# A minibinder at the surface of a MarR-type domain

The starting design is an 87-residue, four-helix minibinder that lays its fourth helix against an HTH marR-type domain-containing protein from Streptomycetaceae. No binding measurements enter this account: every structure and every effect is a prediction.

Target sequence: MTAAADPRPPQQPPGADRVAEASAELRALAGRLIRRLRHAARADVTDSQAGVLSRLERHGPATIVALARAEMVRPQSMGATLAALEELGLVERGAHPTDRRQVVMSLTEDGRARLTKLRRLREGWLYDAITTKLTPDEQAVLVEAVGLLDRIVGDEPPEA

Starting binder sequence: MDFSGMFDYDYFLPAKKYLKYGLEKNDKSYIAQAKEVLEAYNGESPDYKEFAKKVIKLAEDYIKDGSKKEEIELAIEKMEDILYLMI

Predicted starting complex, target first:
């Protein structure tokens, strides 16, 4: 059979109406997914508290003044945030290694554990939902779809 | 329900990249891009809303006369702290 006489029709893309519907549904689904991820990542601490925990984990112990500067808040606000974290047992006070008049704040083991838990809740929910609600074949389709979505939204600024 | 982590990632990651690149290249157009990203910030976190406003003002000062470079560097570090929570 030659292509000129009666070729099998090529596989056709979805029609414009179906693409428009999928686009609208994708926008709605993305919103729902984000809300579910946000719910799964519910934190027992405020964003300011979590930021301090993250800072101390990433950069180690710091003075109250240095933390206030790094978090771009007034020292009085940082003092209140640190007092609340100390009450929760997530940070502790110590002496500055070279100026004993200065107080240095550091994570406790509970503080490190809380930060780990927060990060794992975000990672774990989506992974669990995928692996428990989808068959292996559906998971493979999802992996391919993620690649397509990355192509659609990929337009990152240059790396600094 | 506060799911600010996902929306915050969509704003703070590109804003951080624009600020870093703009300072590295001494190119105010990238600082202006970061400002535009943060002006669109619509997350629910009061803390992050206030932070975004502060960075917008820093960006405006830098675009005007090159001032506030150190404060913008601090803002970049805070964005890294925030993004660490979001993976």

Helix 4 of the binder runs past target Ser54, Arg55, Arg58, Glu71 and Met72. Binder Ser45, Asp47 and Tyr48 meet target Asp47 and Ser48, while the N-terminal loop rests on target Ile34, Leu37 and Arg38. Substitutions are always in the binder, and each step is compared with the reference, the best design up to that point.

## Helix 4 and its surroundings

In step 1, Ile87Gln is worth a look, because it is predicted to improve binding. The terminal isoleucine packs against target Arg119 and Glu123, whereas glutamine only grazes Arg119. A polar side chain may suit these charged surroundings, although the contacts offer no clear explanation. The variant becomes the reference.

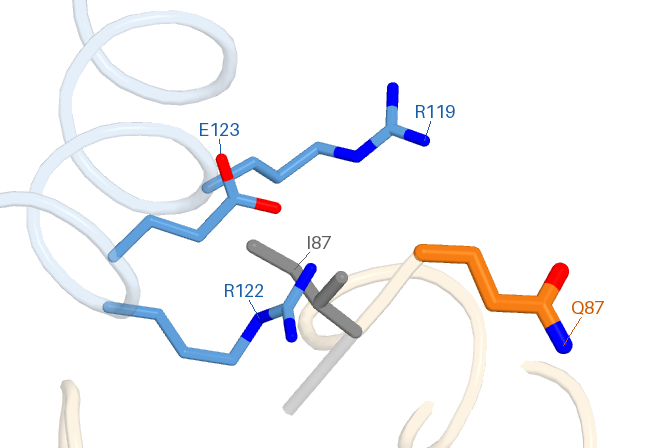
Ile87Gln beside target Arg119, Arg122 and Glu123, with the old side chain in gray, the new one in orange and target residues in blue. Throughout, dashed lines are the polar contacts of just the one model drawn; the text goes by what most predictions agree on, which may be fewer bonds.

In step 2, Asp81Asn and Leu85Trp together are expected to improve binding. Asp81 forms salt bridges with target Arg55 and Arg58 but lies close to the like charge of Glu71. Neutral asparagine hydrogen-bonds to target Ser54 and Arg58 and to the backbone of Gly51 and Arg55. On helix 4's next turn, leucine reaches only target Ala50 and Ser54; tryptophan adds Ala43, Val45 and Leu115, and a backbone hydrogen bond to Arg122. The pose shifts, and relief of repulsion and fuller nonpolar packing may both contribute. Both substitutions are kept.

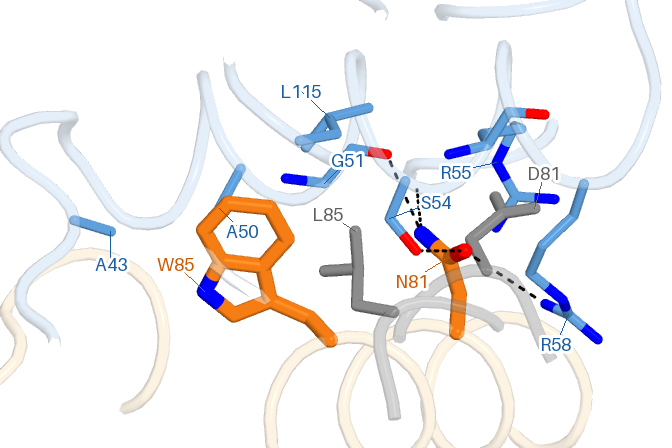
Asp81Asn and Leu85Trp among target Ala43, Ala50, Gly51, Ser54, Arg55, Arg58 and Leu115.

In step 3, with Leu74Ala, Ala75Gly and Tyr84Glu, the modelled interaction is severely undermined. In the reference, binder Leu74 packs against target Arg69, binder Ala75 against Met72, and binder Tyr84 against Glu57 and Arg58, with a hydrogen bond to Glu57. The variant cannot be placed reliably. Smaller side chains, a helix-loosening glycine and an acid beside target Glu57 are all plausible causes. The reference stands.

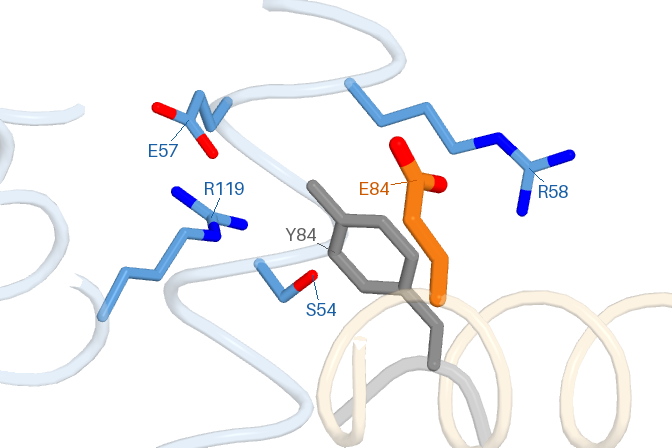
Tyr84Glu near target Ser54, Glu57, Arg58 and Arg119.

In step 4, the Gln33Lys and Asn81Asp variant's predicted affinity sinks far below the reference. Binder position 33, on helix 2, makes no lasting target contact in either form. Aspartate at 81 regains the salt bridges to target Arg55 and Arg58, but gives up asparagine's hydrogen bonds and again approaches Glu71. Binder Glu77 also loses its links to target Arg58 and His59. This suggests that a neutral amide suits the mixed charges here better than an acid. Neither substitution is kept.

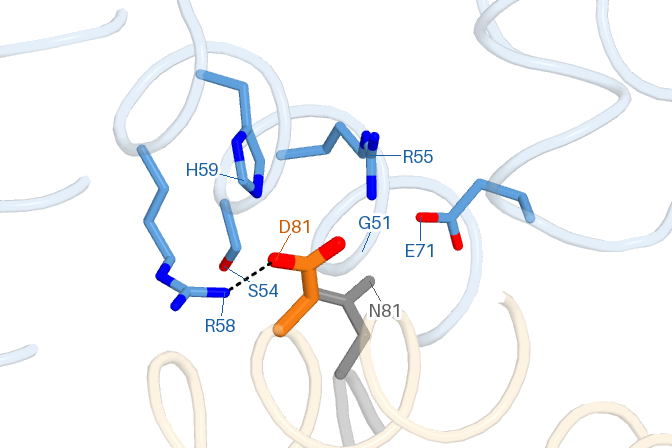
Asn81Asp near target Gly51, Ser54, Arg55, Arg58 and Glu71.

In step 5, the prediction for Lys78Glu with Tyr84Phe is that binding is sharply down. Binder Lys78, on helix 4, forms a salt bridge with target Glu71 and hydrogen-bonds to its backbone; glutamate would oppose that charge. Phenylalanine keeps the ring at 84 but lacks the hydroxyl that can bond to target Glu57. No dependable pose emerges, the two effects cannot be separated, and the pair is discarded.

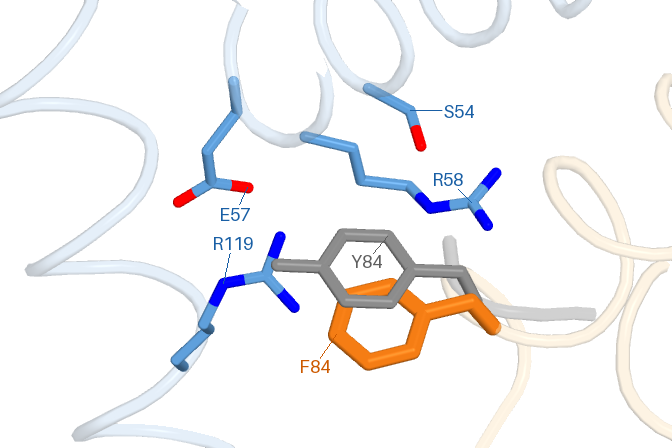
Tyr84Phe, laid onto the earlier design's pose, near target Ser54, Glu57, Arg58 and Arg119.

In step 6, Ser45Val with Tyr84Lys merits a look, because it greatly impairs predicted binding. Valine cannot make the side-chain hydrogen bond that serine offers from its loop to target Asp47. Lysine could pair with target Glu57, but it removes the ring and brings positive charge near Arg58. Either may explain why the binder finds no settled position. The reference is unchanged.

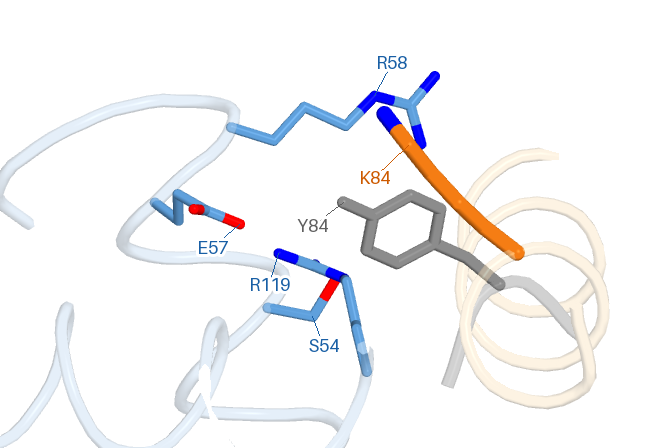
Tyr84Lys near target Ser54, Glu57, Arg58 and Arg119.

In step 7, Lys78His and Asn81Gln are expected to weaken binding greatly. Histidine is shorter than lysine and mostly uncharged, so it may be a poor partner for target Glu71. Glutamine retains the amide but adds a methylene, which could misalign the bonds to the target backbone. The pose is too uncertain to check either idea, and both are dropped.

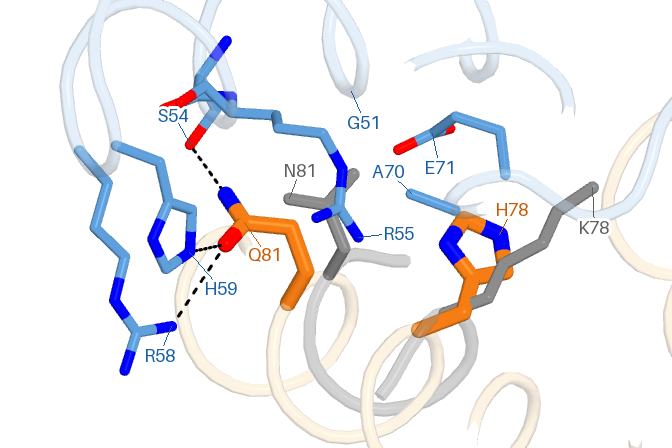
Asn81Gln and Lys78His near target Gly51, Ser54, Arg55, Arg58 and Glu71.

In step 8, owing to Met6Asp and Trp85Leu, the computed interaction is undermined. Aspartate in the N-terminal loop loses methionine's packing against target Ile34. Leucine at 85 still touches target Ala50 and Ser54, but no longer reaches Ala43, Val45 or Leu115. Both changes remove nonpolar contact, the likely cost, and neither is retained.

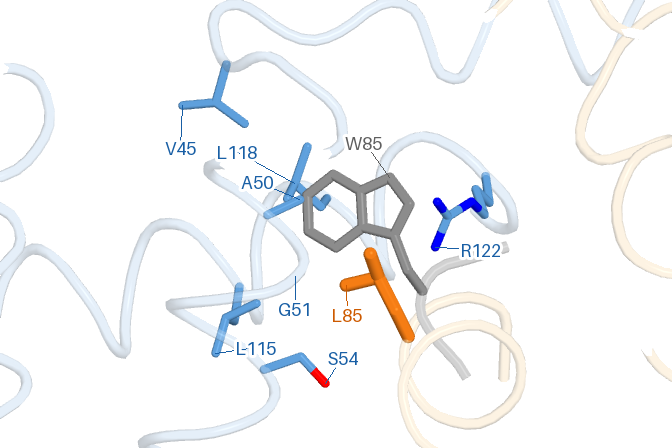
Trp85Leu near target Val45, Ala50, Ser54, Leu115 and Leu118.

## The N-terminal segment and the edges of the site

In step 9, the Phe7Asp and Met86Phe variant's predicted affinity rises above the reference. Neither original side chain holds a stable target contact at this stage. Asp7 packs against target Arg35 and forms a salt bridge with Arg38, while Phe86, at the end of helix 4, also packs against Arg38. Binder Gly5, Tyr9 and Asp10 gain contacts with the same two arginines, although binder Lys17 and Tyr18 lose contacts with the target's C-terminal tail. An acid and an aromatic ring plausibly both suit this basic patch. The pair enters the reference.

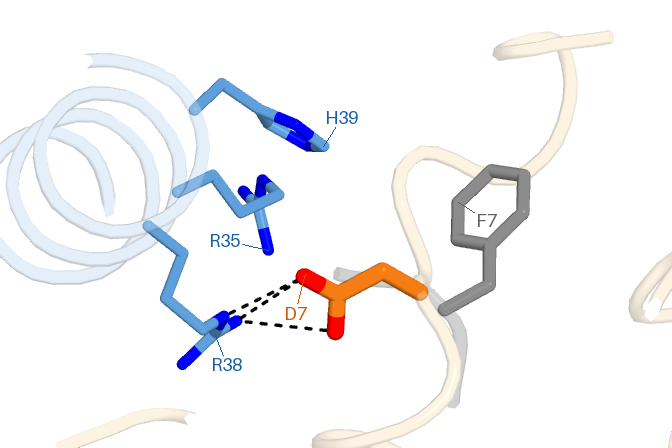
Phe7Asp, with the old binder laid onto the new pose, near target Arg35, Arg38 and His39.

In step 10, the call for Lys54Glu, Leu58Tyr and Glu80Pro is that modelled binding is steeply down. On binder helix 3, Lys54 hydrogen-bonds to the backbone of target Met72, and Leu58 just brushes that residue. Binder Glu80 only skims target Arg58, but proline there could distort helix 4. Losing the lysine donor or crowding the site with tyrosine may also matter. With no credible pose, the cause remains open, and all three are rejected.

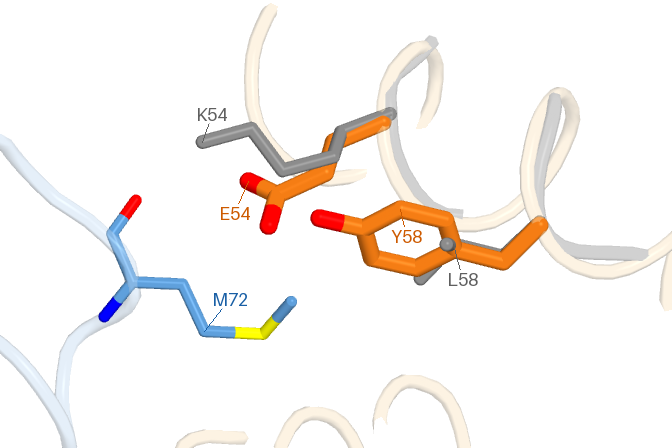
Lys54Glu and Leu58Tyr, laid onto the earlier design's pose, near target Met72.

In step 11, Glu70Arg is worth noting, because it barely moves predicted binding. Glutamate on helix 4 forms a salt bridge with target Arg69, whereas arginine finds no consistent partner. That bridge apparently contributes little. The reference keeps Glu70.

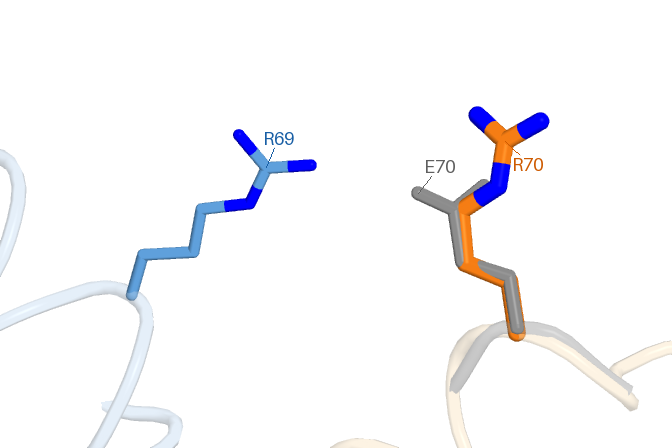
Glu70Arg beside target Arg69.

In step 12, Phe3Tyr, Leu13Asn and Lys17Glu are expected to improve binding. Phe3 has no persistent target contact in the reference, but tyrosine packs against target Arg32, Arg35, Arg36 and His39 and makes a backbone hydrogen bond to Arg35. Binder Asp2 gains a backbone bond to target Arg32. Positions 13 and 17, on helix 1, stay clear of the target before and after. The new contacts point to Tyr3, but the more negative helix 1 could also help near a basic surface. All three are carried forward.

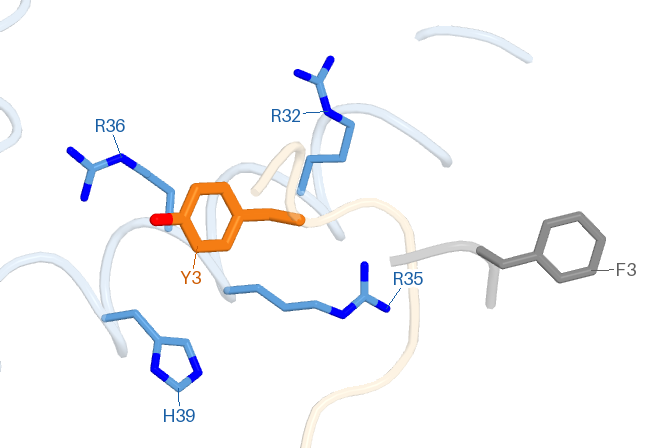
Phe3Tyr, with the old binder laid onto the new pose, among target Arg32, Arg35, Arg36 and His39.

## Helix 4 and the N-terminal segment together

In step 13, as a result of Trp85Asn, the predicted interaction is badly undermined. Tryptophan in the reference packs against target Ala43, Val45, Ala50, Leu53, Leu115 and Leu118; asparagine touches only Ser54. Binder Asp2 and Tyr3 also lose contacts. Taken with the leucine variant, this single substitution suggests that the pocket needs a large hydrophobic side chain. Trp85 stays.

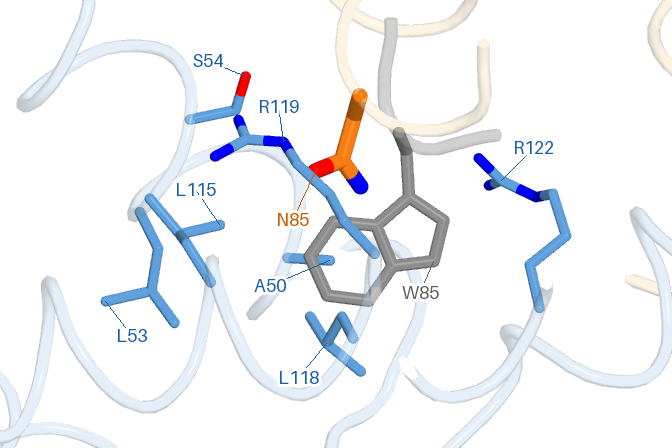
Trp85Asn near target Ala50, Leu53, Ser54, Leu115 and Leu118.

In step 14, the Tyr3Leu and Tyr84Glu variant's expected affinity falls well below the reference. Leucine trades tyrosine's broad contact with the basic patch for a glancing touch on target Arg35, and neighboring backbone bonds disappear. Glu84 still packs against target Arg58 but loses Ser54 and Glu57, including the hydrogen bond. The loss of either ring could be responsible, and both tyrosines are retained.

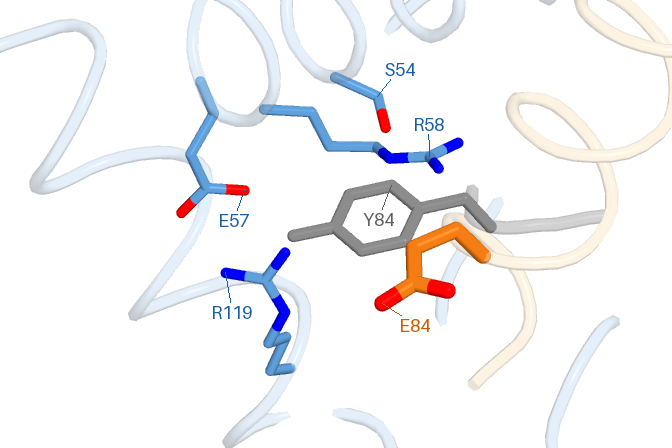
Tyr84Glu near target Ser54, Glu57, Arg58 and Arg119.

In step 15, the forecast for Glu77Asp with Phe86His is that binding is down. Glu77 bridges target Arg55 and Arg58 and hydrogen-bonds to His59, whereas the shorter aspartate keeps only Arg55. Phe86 packs against target Arg38 and His39, whereas histidine merely grazes Arg38 and Arg122. Reduced reach and looser packing probably share the cost. The reference stands.

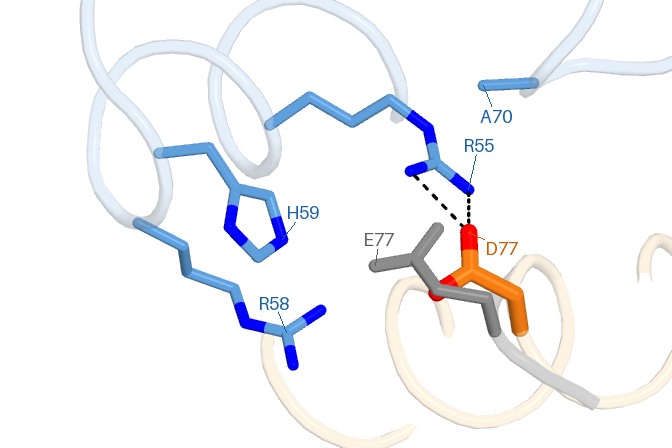
Glu77Asp near target Arg55, Arg58, His59 and Ala70.

In step 16, Asp10Ala deserves a look, because it strongly impairs computed binding. Aspartate on helix 1 forms salt bridges with target Arg35 and Arg38, and alanine replaces neither. Binder Asp2 and Tyr3 lose contacts as well, suggesting that this charge holds the N-terminal segment in place. Asp10 stays.

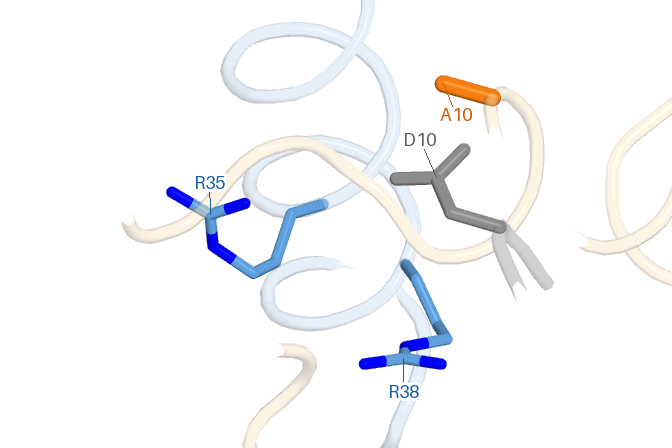
Asp10Ala beside target Arg35 and Arg38.

In step 17, Tyr3Leu and Asn81Trp are expected to weaken binding drastically. Leucine again removes the ring that lies against the target's basic patch. Tryptophan is probably too bulky for the site where asparagine bonds to target Arg58, Glu71 and the backbone of Gly51 and Arg55. No trustworthy pose is available to apportion the loss, and neither is kept.

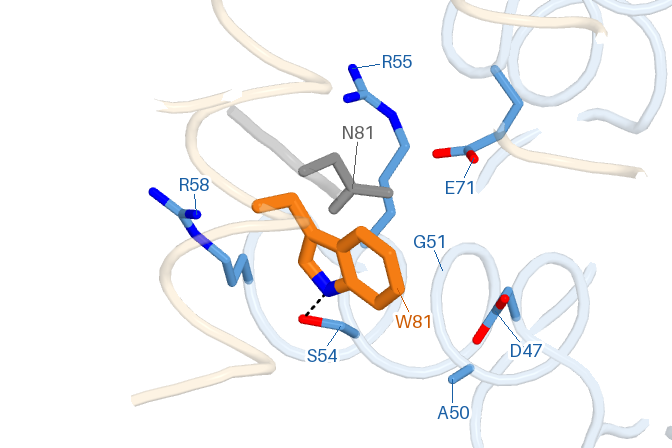
Asn81Trp near target Gly51, Ser54, Arg55, Arg58 and Glu71.

## The whole interface

The best design is that of step 12, which has a confidently modelled interface and is predicted to bind far better than the start. It carries Phe3Tyr, Phe7Asp, Leu13Asn, Lys17Glu, Asp81Asn, Leu85Trp, Met86Phe and Ile87Gln.

Final binder sequence: MDYSGMDDYDYFNPAKEYLKYGLEKNDKSYIAQAKEVLEAYNGESPDYKEFAKKVIKLAEDYIKDGSKKEEIELAIEKMENILYWFQ

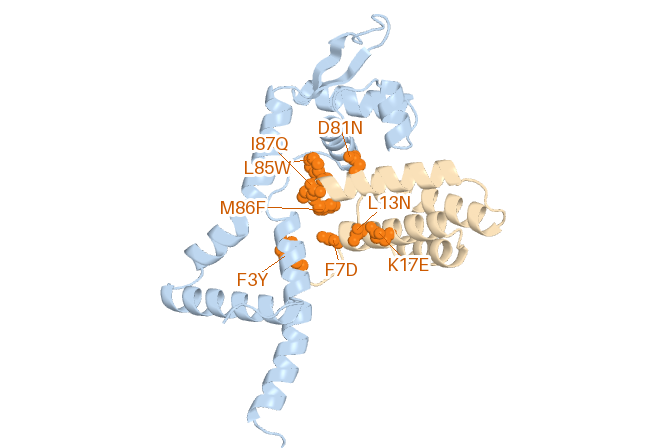
The final complex, with the target in pale blue, the binder in pale orange and side chains that differ from the start as orange spheres.

The predictions favor a binder that engages two regions. On helix 4, they favor a large hydrophobic ring at 85 for the pocket lined by target Val45, Leu53 and Leu115, and a compact neutral amide at 81. Against target Arg32, Arg35, Arg38 and His39, they favor acids at binder positions 7 and 10 and aromatic rings at 3 and 86. Glu77, Lys78 and Tyr84 appear to be useful supports on helix 4. Of these preferences, only Trp85 and Asp10 rest on single substitutions.

The predictions argue against shrinking position 85 or removing the acid at 10. Less directly, they disfavor negative charge facing target Glu71, extra bulk at binder position 81, replacement of Tyr84, and glycine or proline within helix 4.